Redesigning a minibinder against a DUF7041 domain

The target is a DUF7041 domain-containing protein from Entelegynae.

Target sequence: MTQSVEDISFVSRVVVKIPPVWKTNIPPWLKQCETAFSLARITNDETKFSHLIANIDSETLEHVSDIILNLPVTDKYLTLKNRLTSEFQDTETQQIKKTTV

Starting minibinder: SPRAVFRFLRRVKRILKAQGDYNAEVAAKTLKKAIDYFDKNKDKLSEKSKRILRFLMRQIQQLAGLPESAYQEFVRLLNN

Backbone model:
């Protein structure tokens, strides 16, 4: 048996493996982020926020720059998560046909 | 000056590469974003752009465990 994830977490605090943002599929991307945070025992709001910032692209960063420049006192992660969801969530089932004829 | 800012950012890049852990890799993603953003805006750094750049450097500093003085030096260089 290979080493468990807990062993990796103990040896290295960097078991947070988050892919770059999935702009057309934000909810499952966020679930993957949250799983990674849980595995790495990351519960701090500001830490989670920093990981999201690192993994969104420059275009997305511009779109949420108002949040970055006026950060709430609390719930920075939740605020960004909700903005990403609303900003890039459209009626995806109704909007898919826009990418093809 | 833009030259001084780029030199500083490249120094941070070398530090993160030498650390080599996952937090340093995450910080390096944010650093690339900061370098690209600064390069795009260096000829006309608005107060908004400076605030975004300070935000990104704070993220890098916290992720990689860099000293507060590294953040303060970056801020000083942005203000010329």
């Amino acid at each position: 048996m290979t080493q468990s994830v807990e062993d990796i977490s103990f040896v290295s605090r960097v078991v947070v493996k988050i892919p770059p943002v999935w702009k057309t599929n934000i909810p499952p991307w966020l679930k993957q982020c949250e799983t990674a945070f849980s595995l790495a025992r990351i519960t701090n709001d500001e830490t989670k926020f920093s990981h999201l910032i690192a993994n969104i692209d420059s275009e997305t960063l511009e779109h949420v720059s108002d949040i970055i420049l006026n950060l709430p006192v609390t719930d920075k992660y939740l605020t960004l998560k909700n903005r990403l969801t609303s900003e890039f969530q459209d009626t995806e089932t109704q909007q898919i046909k826009k990418t093809t004829v | 000056s833009p030259r001084a800012v780029f030199r500083f950012l490249r120094r941070v890049k070398r530090i993160l590469k030498a650390q080599g852990d996952y937090n340093a890799e995450v910080a390096a993603k944010t650093l690339k974003k900061a370098i690209d953003y600064f390069d795009k805006n260096k000829d006309k750094l608005s107060e908004k752009s400076k605030r975004i750049l300070r935000f990104l450097m704070r993220q890098i500093q916290q992720l990689a465990g860099l000293p507060e003085s590294a953040y303060q030096e970056f801020v000083r260089l942005l203000n010329n």

Nothing here rests on binding measurements: every structure and every outcome is a prediction.

Q: Round 1 makes the replacement F55I in the binder's third helix, where the phenylalanine rests against the target's F49, I53, I68 and L71. What happens when a branched side chain takes the place of the ring?

A: The result is a predicted loss, so the starting sequence remains the working design. The isoleucine meets the target's S65, I68 and L69 but no longer reaches F49, I53 or L71. Both side chains are hydrophobic, which suggests that this patch also needs the length and broad face of the ring.

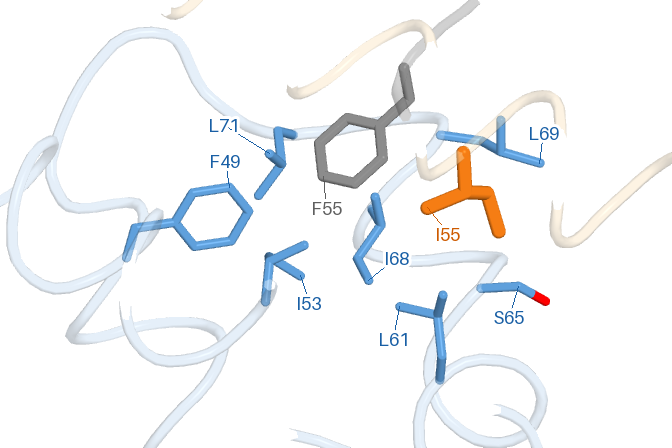
F55I, with the old side chain in gray, the new one in orange and target residues, including F49, I53, I68 and L71, in blue. Dashes in these pictures mark polar contacts in a single prediction; the text follows the consensus of the predictions, so the two can differ.

Q: Round 2 tries Y22F + T30V + K33Y in the second helix. Binder Y22 lies against the target's V16 and hydrogen-bonds to its backbone, T30 grazes target A54, and K33 hydrogen-bonds to the backbone of target I56. How does the combination fare?

A: The modelled interface deteriorates sharply, and the replacements are dropped. The binder cannot be placed reliably, so there are no new contacts to read. Removing the tyrosine hydroxyl and the lysine amine may cost the bonds to the target backbone, but no one change can be blamed.

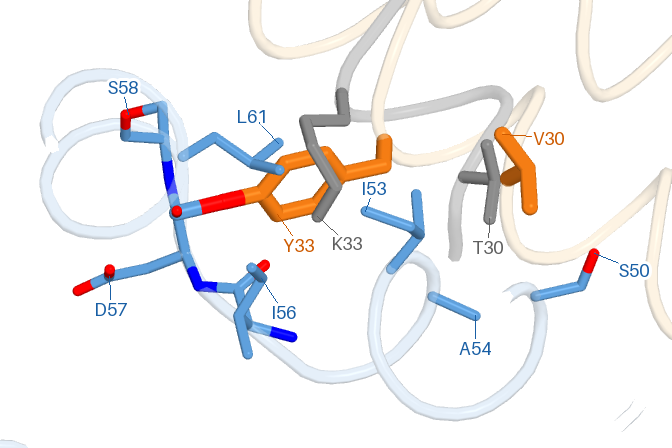
K33Y and T30V, with target residues including A54, I56, D57 and S58.

Q: In the third helix, binder K48 leans on the target's L69. What does K48I do in round 3?

A: It underperforms in silico, and the lysine stays. The isoleucine makes only glancing contact with target L69. A longer, flexible side chain with a polar tip probably suits this spot better than a short, branched hydrophobic one.

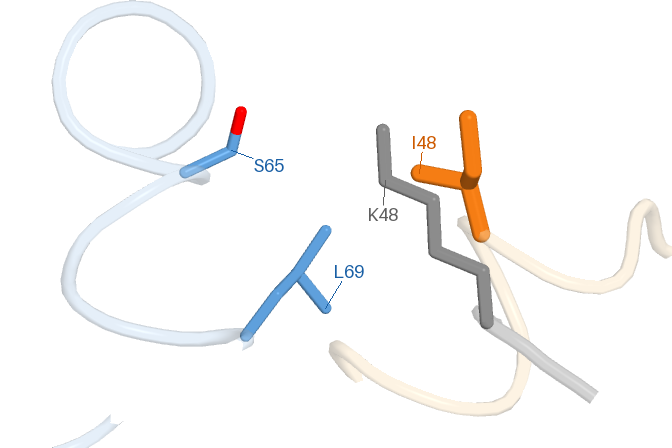
K48I beside the target's S65 and L69.

Q: Round 4 is L56P, at a third-helix leucine that touches the target's L61. What follows?

A: A large predicted loss follows, with no dependable placement of the binder, so the leucine is kept. Proline lacks the backbone NH that a helix uses for hydrogen bonding. It likely distorts the helix that also presents the binder's F55.

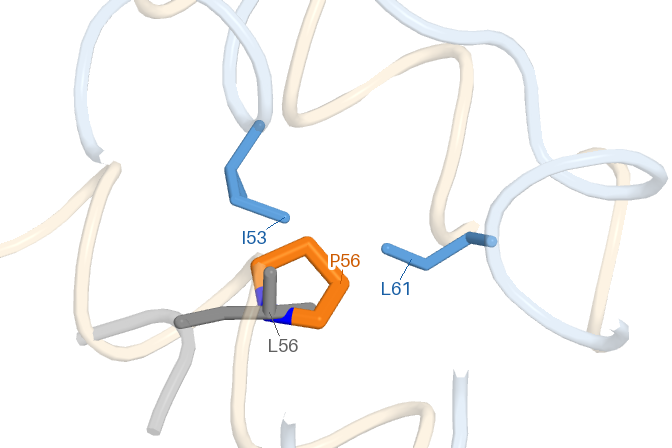
L56P with the target's I53 and L61.

Q: Round 5 combines F55Y + L56H + Q59S. Binder F55 sits among the target's F49, I53, I68 and L71, L56 meets target L61, and Q59 hydrogen-bonds to target S50. How does the design respond?

A: It underperforms badly in silico, and the working design is unchanged. No trustworthy pose emerges. Putting a hydroxyl and an imidazole against hydrophobic target residues is a plausible cause, as is a serine too short for the glutamine's hydrogen bond, but their effects cannot be separated.

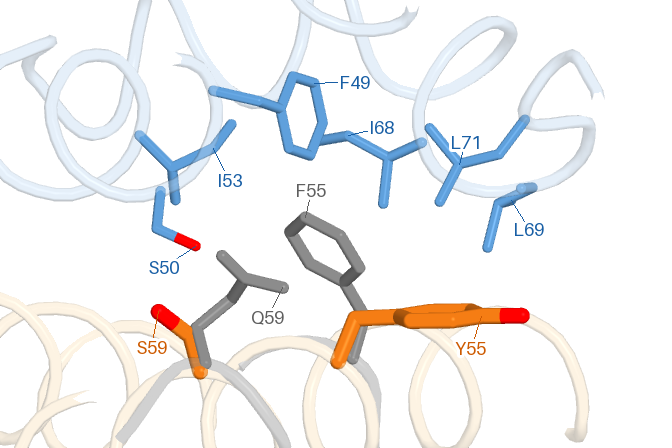
F55Y and Q59S, overlaid on the earlier design's pose, with target residues including F49, S50, I53 and I68.

Q: Binder I52, in the third helix, only brushes the target's S65 and L69. What comes of shortening it by one carbon with I52V in round 6?

A: The modelled interface deteriorates, and the valine is not kept. The binder settles in a different position, where V52 meets the target's I68 and L69 while binder Y22 loses both its packing and its hydrogen bond with target V16. The smaller side chain may gain its closer fit at the expense of contacts farther away.

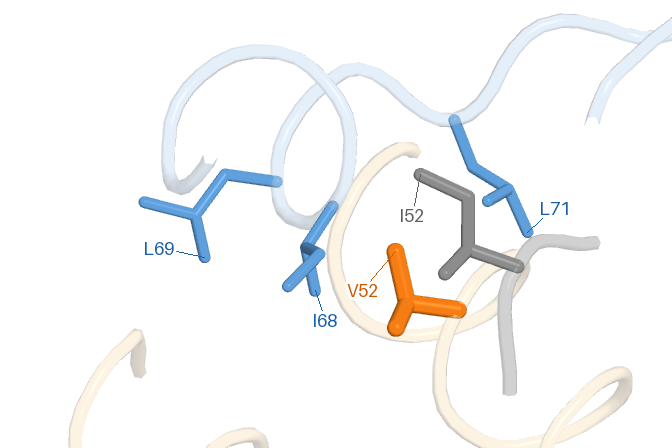
I52V, with the earlier binder overlaid on the variant's pose, near the target's I68, L69 and L71.

Q: Round 7 tries Y37W in the second helix, where the tyrosine makes faint contact with the target's E62. What does a larger ring do here?

A: It brings a predicted gain, and Y37W enters the working design. The tryptophan lies against the target's L61 and E62. Elsewhere, binder K29 now touches target A54, and binder K40 forms a salt bridge with target E62. The broader ring probably covers more surface, though the neighbouring contacts may share in the effect.

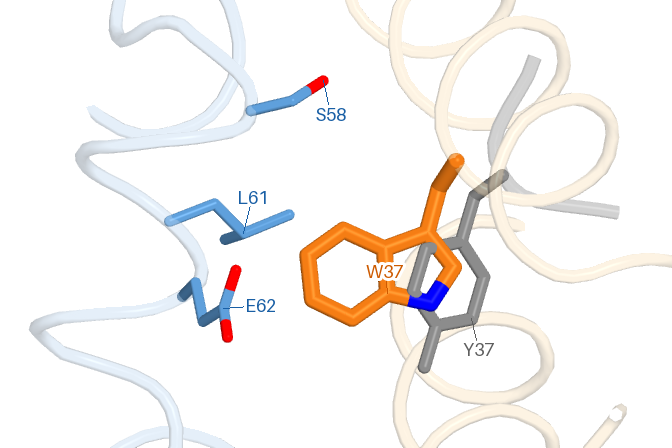
Y37W with the target's S58, L61 and E62.

Q: Round 8 makes Y22M + K29E + D36N, all in the second helix. Binder Y22 now touches the target's V15, V16 and H51 and bonds to the V16 backbone. Binder K29 rests on target A54 and hydrogen-bonds to target N55, while binder D36 grazes target S58. Which way does this go?

A: This is a large predicted loss, and none of it carries forward. M22 retains only target V15, E29 keeps target A54 but loses the bond to N55, and N36 still just brushes target S58. Binder W37 gains contact with that serine, but the salt bridge from binder K40 disappears. The missing polar contacts could explain the result, though the share of each replacement is unknown.

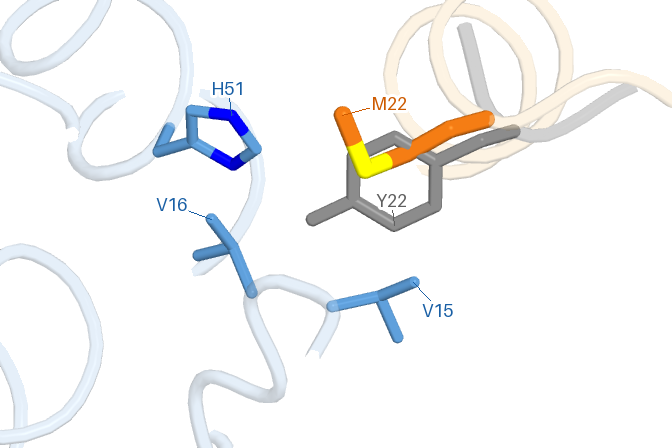
Y22M with the target's V15, V16 and H51.

Q: Binder K33, in the second helix, touches the target's A54 and hydrogen-bonds to the backbone of both A54 and I56. What is the effect of K33I in round 9?

A: The modelled interface improves, and K33I joins Y37W in the working design. The isoleucine gives up the hydrogen bonds and nestles against the target's A54, I56 and D57. Binder K40 trades its salt bridge with target E62 for a hydrogen bond to target S58, and binder I52 gains contact with target L61. Partly burying a charged amine is costly, so compact hydrophobic packing may be the better bargain here.

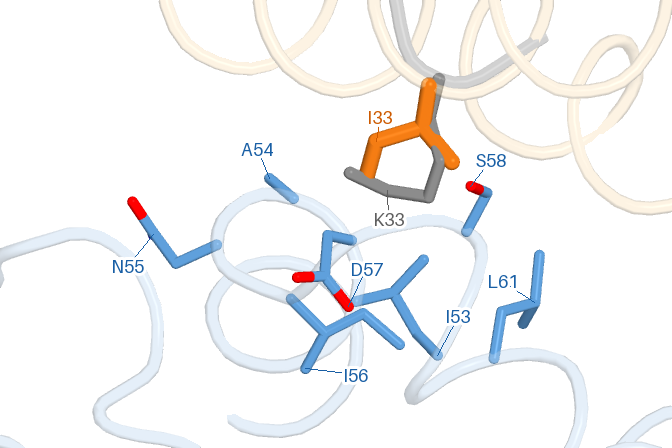
K33I among target residues including A54, I56 and D57.

Q: Round 10 tries Y22E + W37Y + I52L. Binder Y22 still touches the target's V15, V16 and H51, with its bond to the V16 backbone. Binder W37 covers target S58, L61 and E62, and binder I52 meets target L61, S65, I68 and L69. How does the variant compare?

A: It outperforms the working design in silico and takes its place, returning position 37 to tyrosine. E22 forms a salt bridge with target R13, Y37 touches target S58 and hydrogen-bonds to target E62, and L52 keeps the isoleucine's partners. Binder V26 loses contact with target H51, and binder Q59 loses its bond to target S50. The new charge pair may help, as may leucine's greater ease in a helix, but none of the replacements is tested alone.

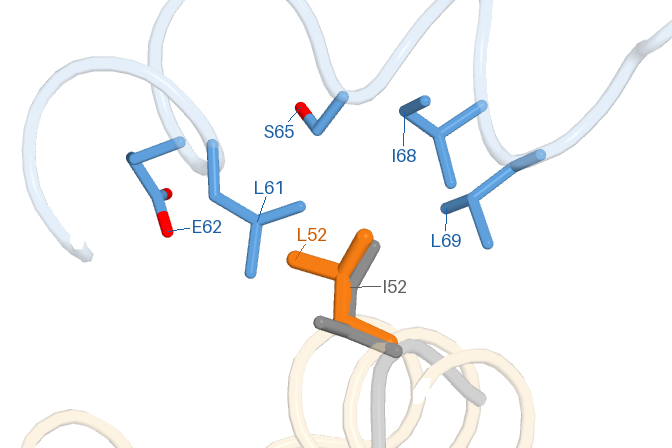
I52L with the target's L61, E62, S65, I68 and L69.

Q: Round 11 takes K29E by itself. The binder's lysine lies on the target's A54 and hydrogen-bonds to N55. What does reversing its charge do?

A: The outcome is a predicted loss, so K29 stays. The glutamate still touches target A54 but makes no bond to N55, and binder I33 loses contact with target D57. Lysine can donate a hydrogen bond where a charged glutamate cannot, which likely matters here. This may also be part of what happens in round 8, although the surrounding sequence differs.

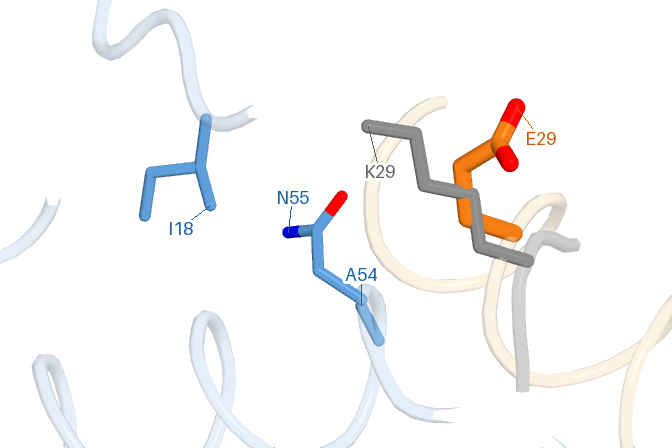
K29E with the target's I18, A54 and N55.

Q: Round 12 applies F55I to the updated working design, where the ring still contacts the target's F49, I53, I68 and L71. What happens in this setting?

A: Again the modelled interface deteriorates, and the phenylalanine is retained. The isoleucine reaches only target I68 and L69. Added packing of binder Y37 against target E62 and binder K48 against target L69 does not compensate. A loss in both settings strengthens the inference that the ring's reach into this hydrophobic patch matters.

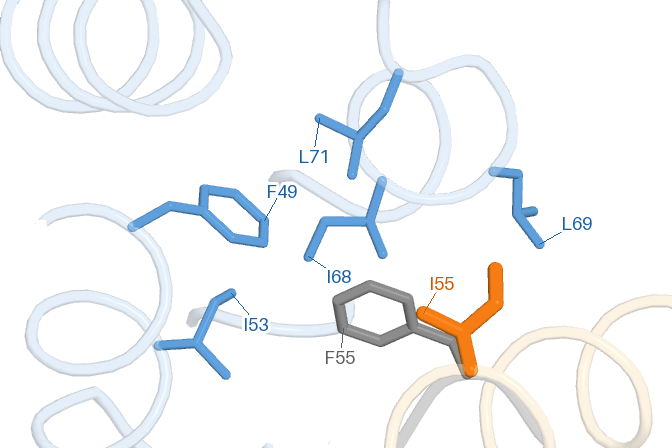
F55I with the target's F49, I53, I68, L69 and L71.

Q: Binder S49, in the third helix, has no consistent contact with the target. What does S49A do in round 13?

A: The prediction is essentially unchanged, and the serine stays. Alanine finds no lasting partner either, which probably explains the indifference.

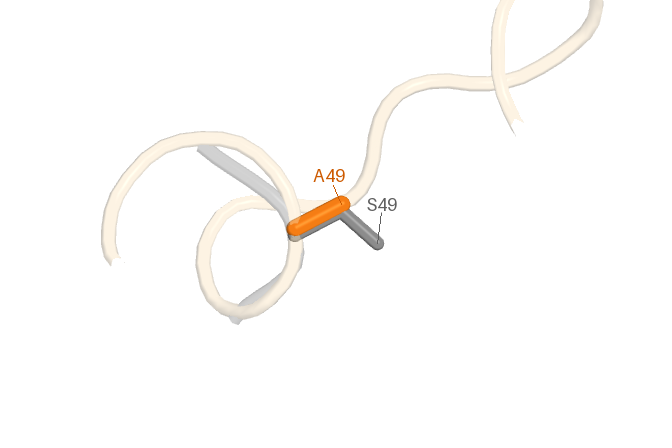
S49A, with no target residue near enough to be shown.

Q: Binder K48 now forms a salt bridge with the target's E62 and a hydrogen bond with its S65. How does K48Q fare in round 14?

A: It comes out about level in silico and is not adopted. The glutamine loses the salt bridge but keeps the bond to target S65 and leans on L69, while binder Y37 adds packing against target E62. Alongside the earlier K48I result, this suggests that length and a polar tip matter more here than charge.

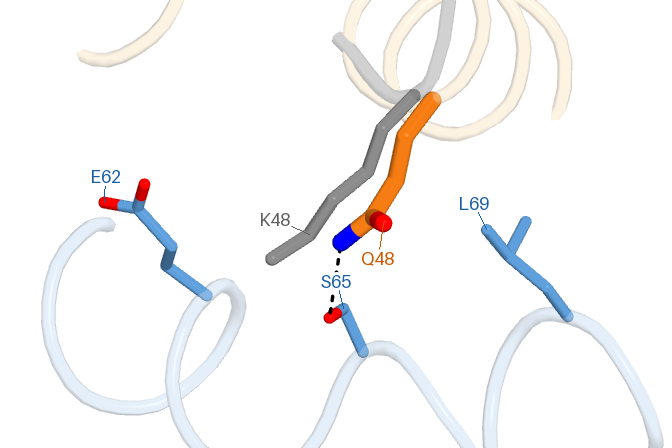
K48Q with the target's E62, S65 and L69.

Q: Round 15 tries Q59L in the third helix, where the glutamine now only skims the target's F49 and S50. What does a hydrophobic side chain bring?

A: There is no clear predicted gain or loss, so Q59 remains. The leucine does settle against target I53, and the contacts alone do not explain why that makes so little difference.

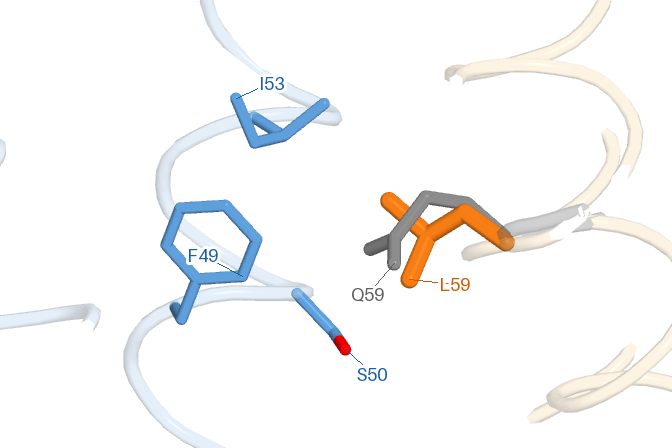
Q59L with the target's F49, S50 and I53.

Q: Binder R51, also in the third helix, lies along the target's L69 and hydrogen-bonds to its backbone. What comes of R51L in round 16?

A: The modelled interface holds about steady, and the arginine is kept. Leucine preserves the contact with target L69 without the hydrogen bond, so packing may be this position's main contribution.

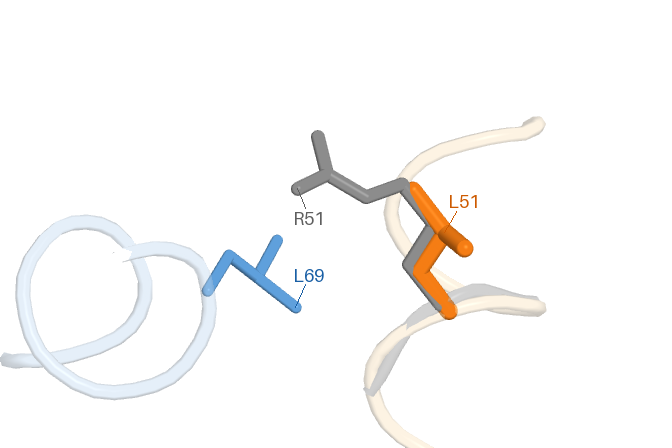
R51L beside the target's L69.

The best design overall is the one from round 10, which differs from the start by Y22E + K33I + I52L. It shows a large predicted gain over the starting minibinder, and its interface is modelled with confidence.

Final sequence: SPRAVFRFLRRVKRILKAQGDENAEVAAKTLKIAIDYFDKNKDKLSEKSKRLLRFLMRQIQQLAGLPESAYQEFVRLLNN

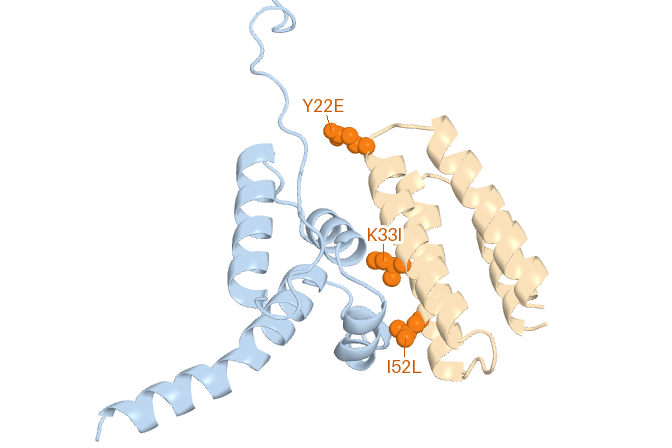
The whole final complex, with the target in pale blue, the binder in pale orange and the side chains that differ from the start as orange spheres.

Against this target, the predictions favor a hydrophobic face on the binder's third helix. Its best-supported member is F55, whose ring reaches the target's F49, I53, I68 and L71. Around it, binder L52 spans target L61, S65, I68 and L69, binder L56 meets target L61, and binder L63 rests on target S50. Binder position 48 appears to suit a long polar side chain, either lysine or glutamine, while S49A, R51L and Q59L make little difference.

On the second helix, the predictions favor isoleucine at 33, against the target's A54, I56 and D57, with polar residues on either side. Binder K29 supplies a hydrogen bond to target N55, binder D36 and K40 bond to target S58, and an aromatic residue at 37 engages target S58 and E62. Binder E22 pairs with target R13, though its benefit, like that of L52, is seen only in combination.

The predictions argue against smaller side chains at binder positions 52 and 55, isoleucine at 48, glutamate at 29 and proline at 56. Less certainly, because those changes come as a group, they also discourage polar groups at 55 and 56, where the binder faces the target's hydrophobic patch.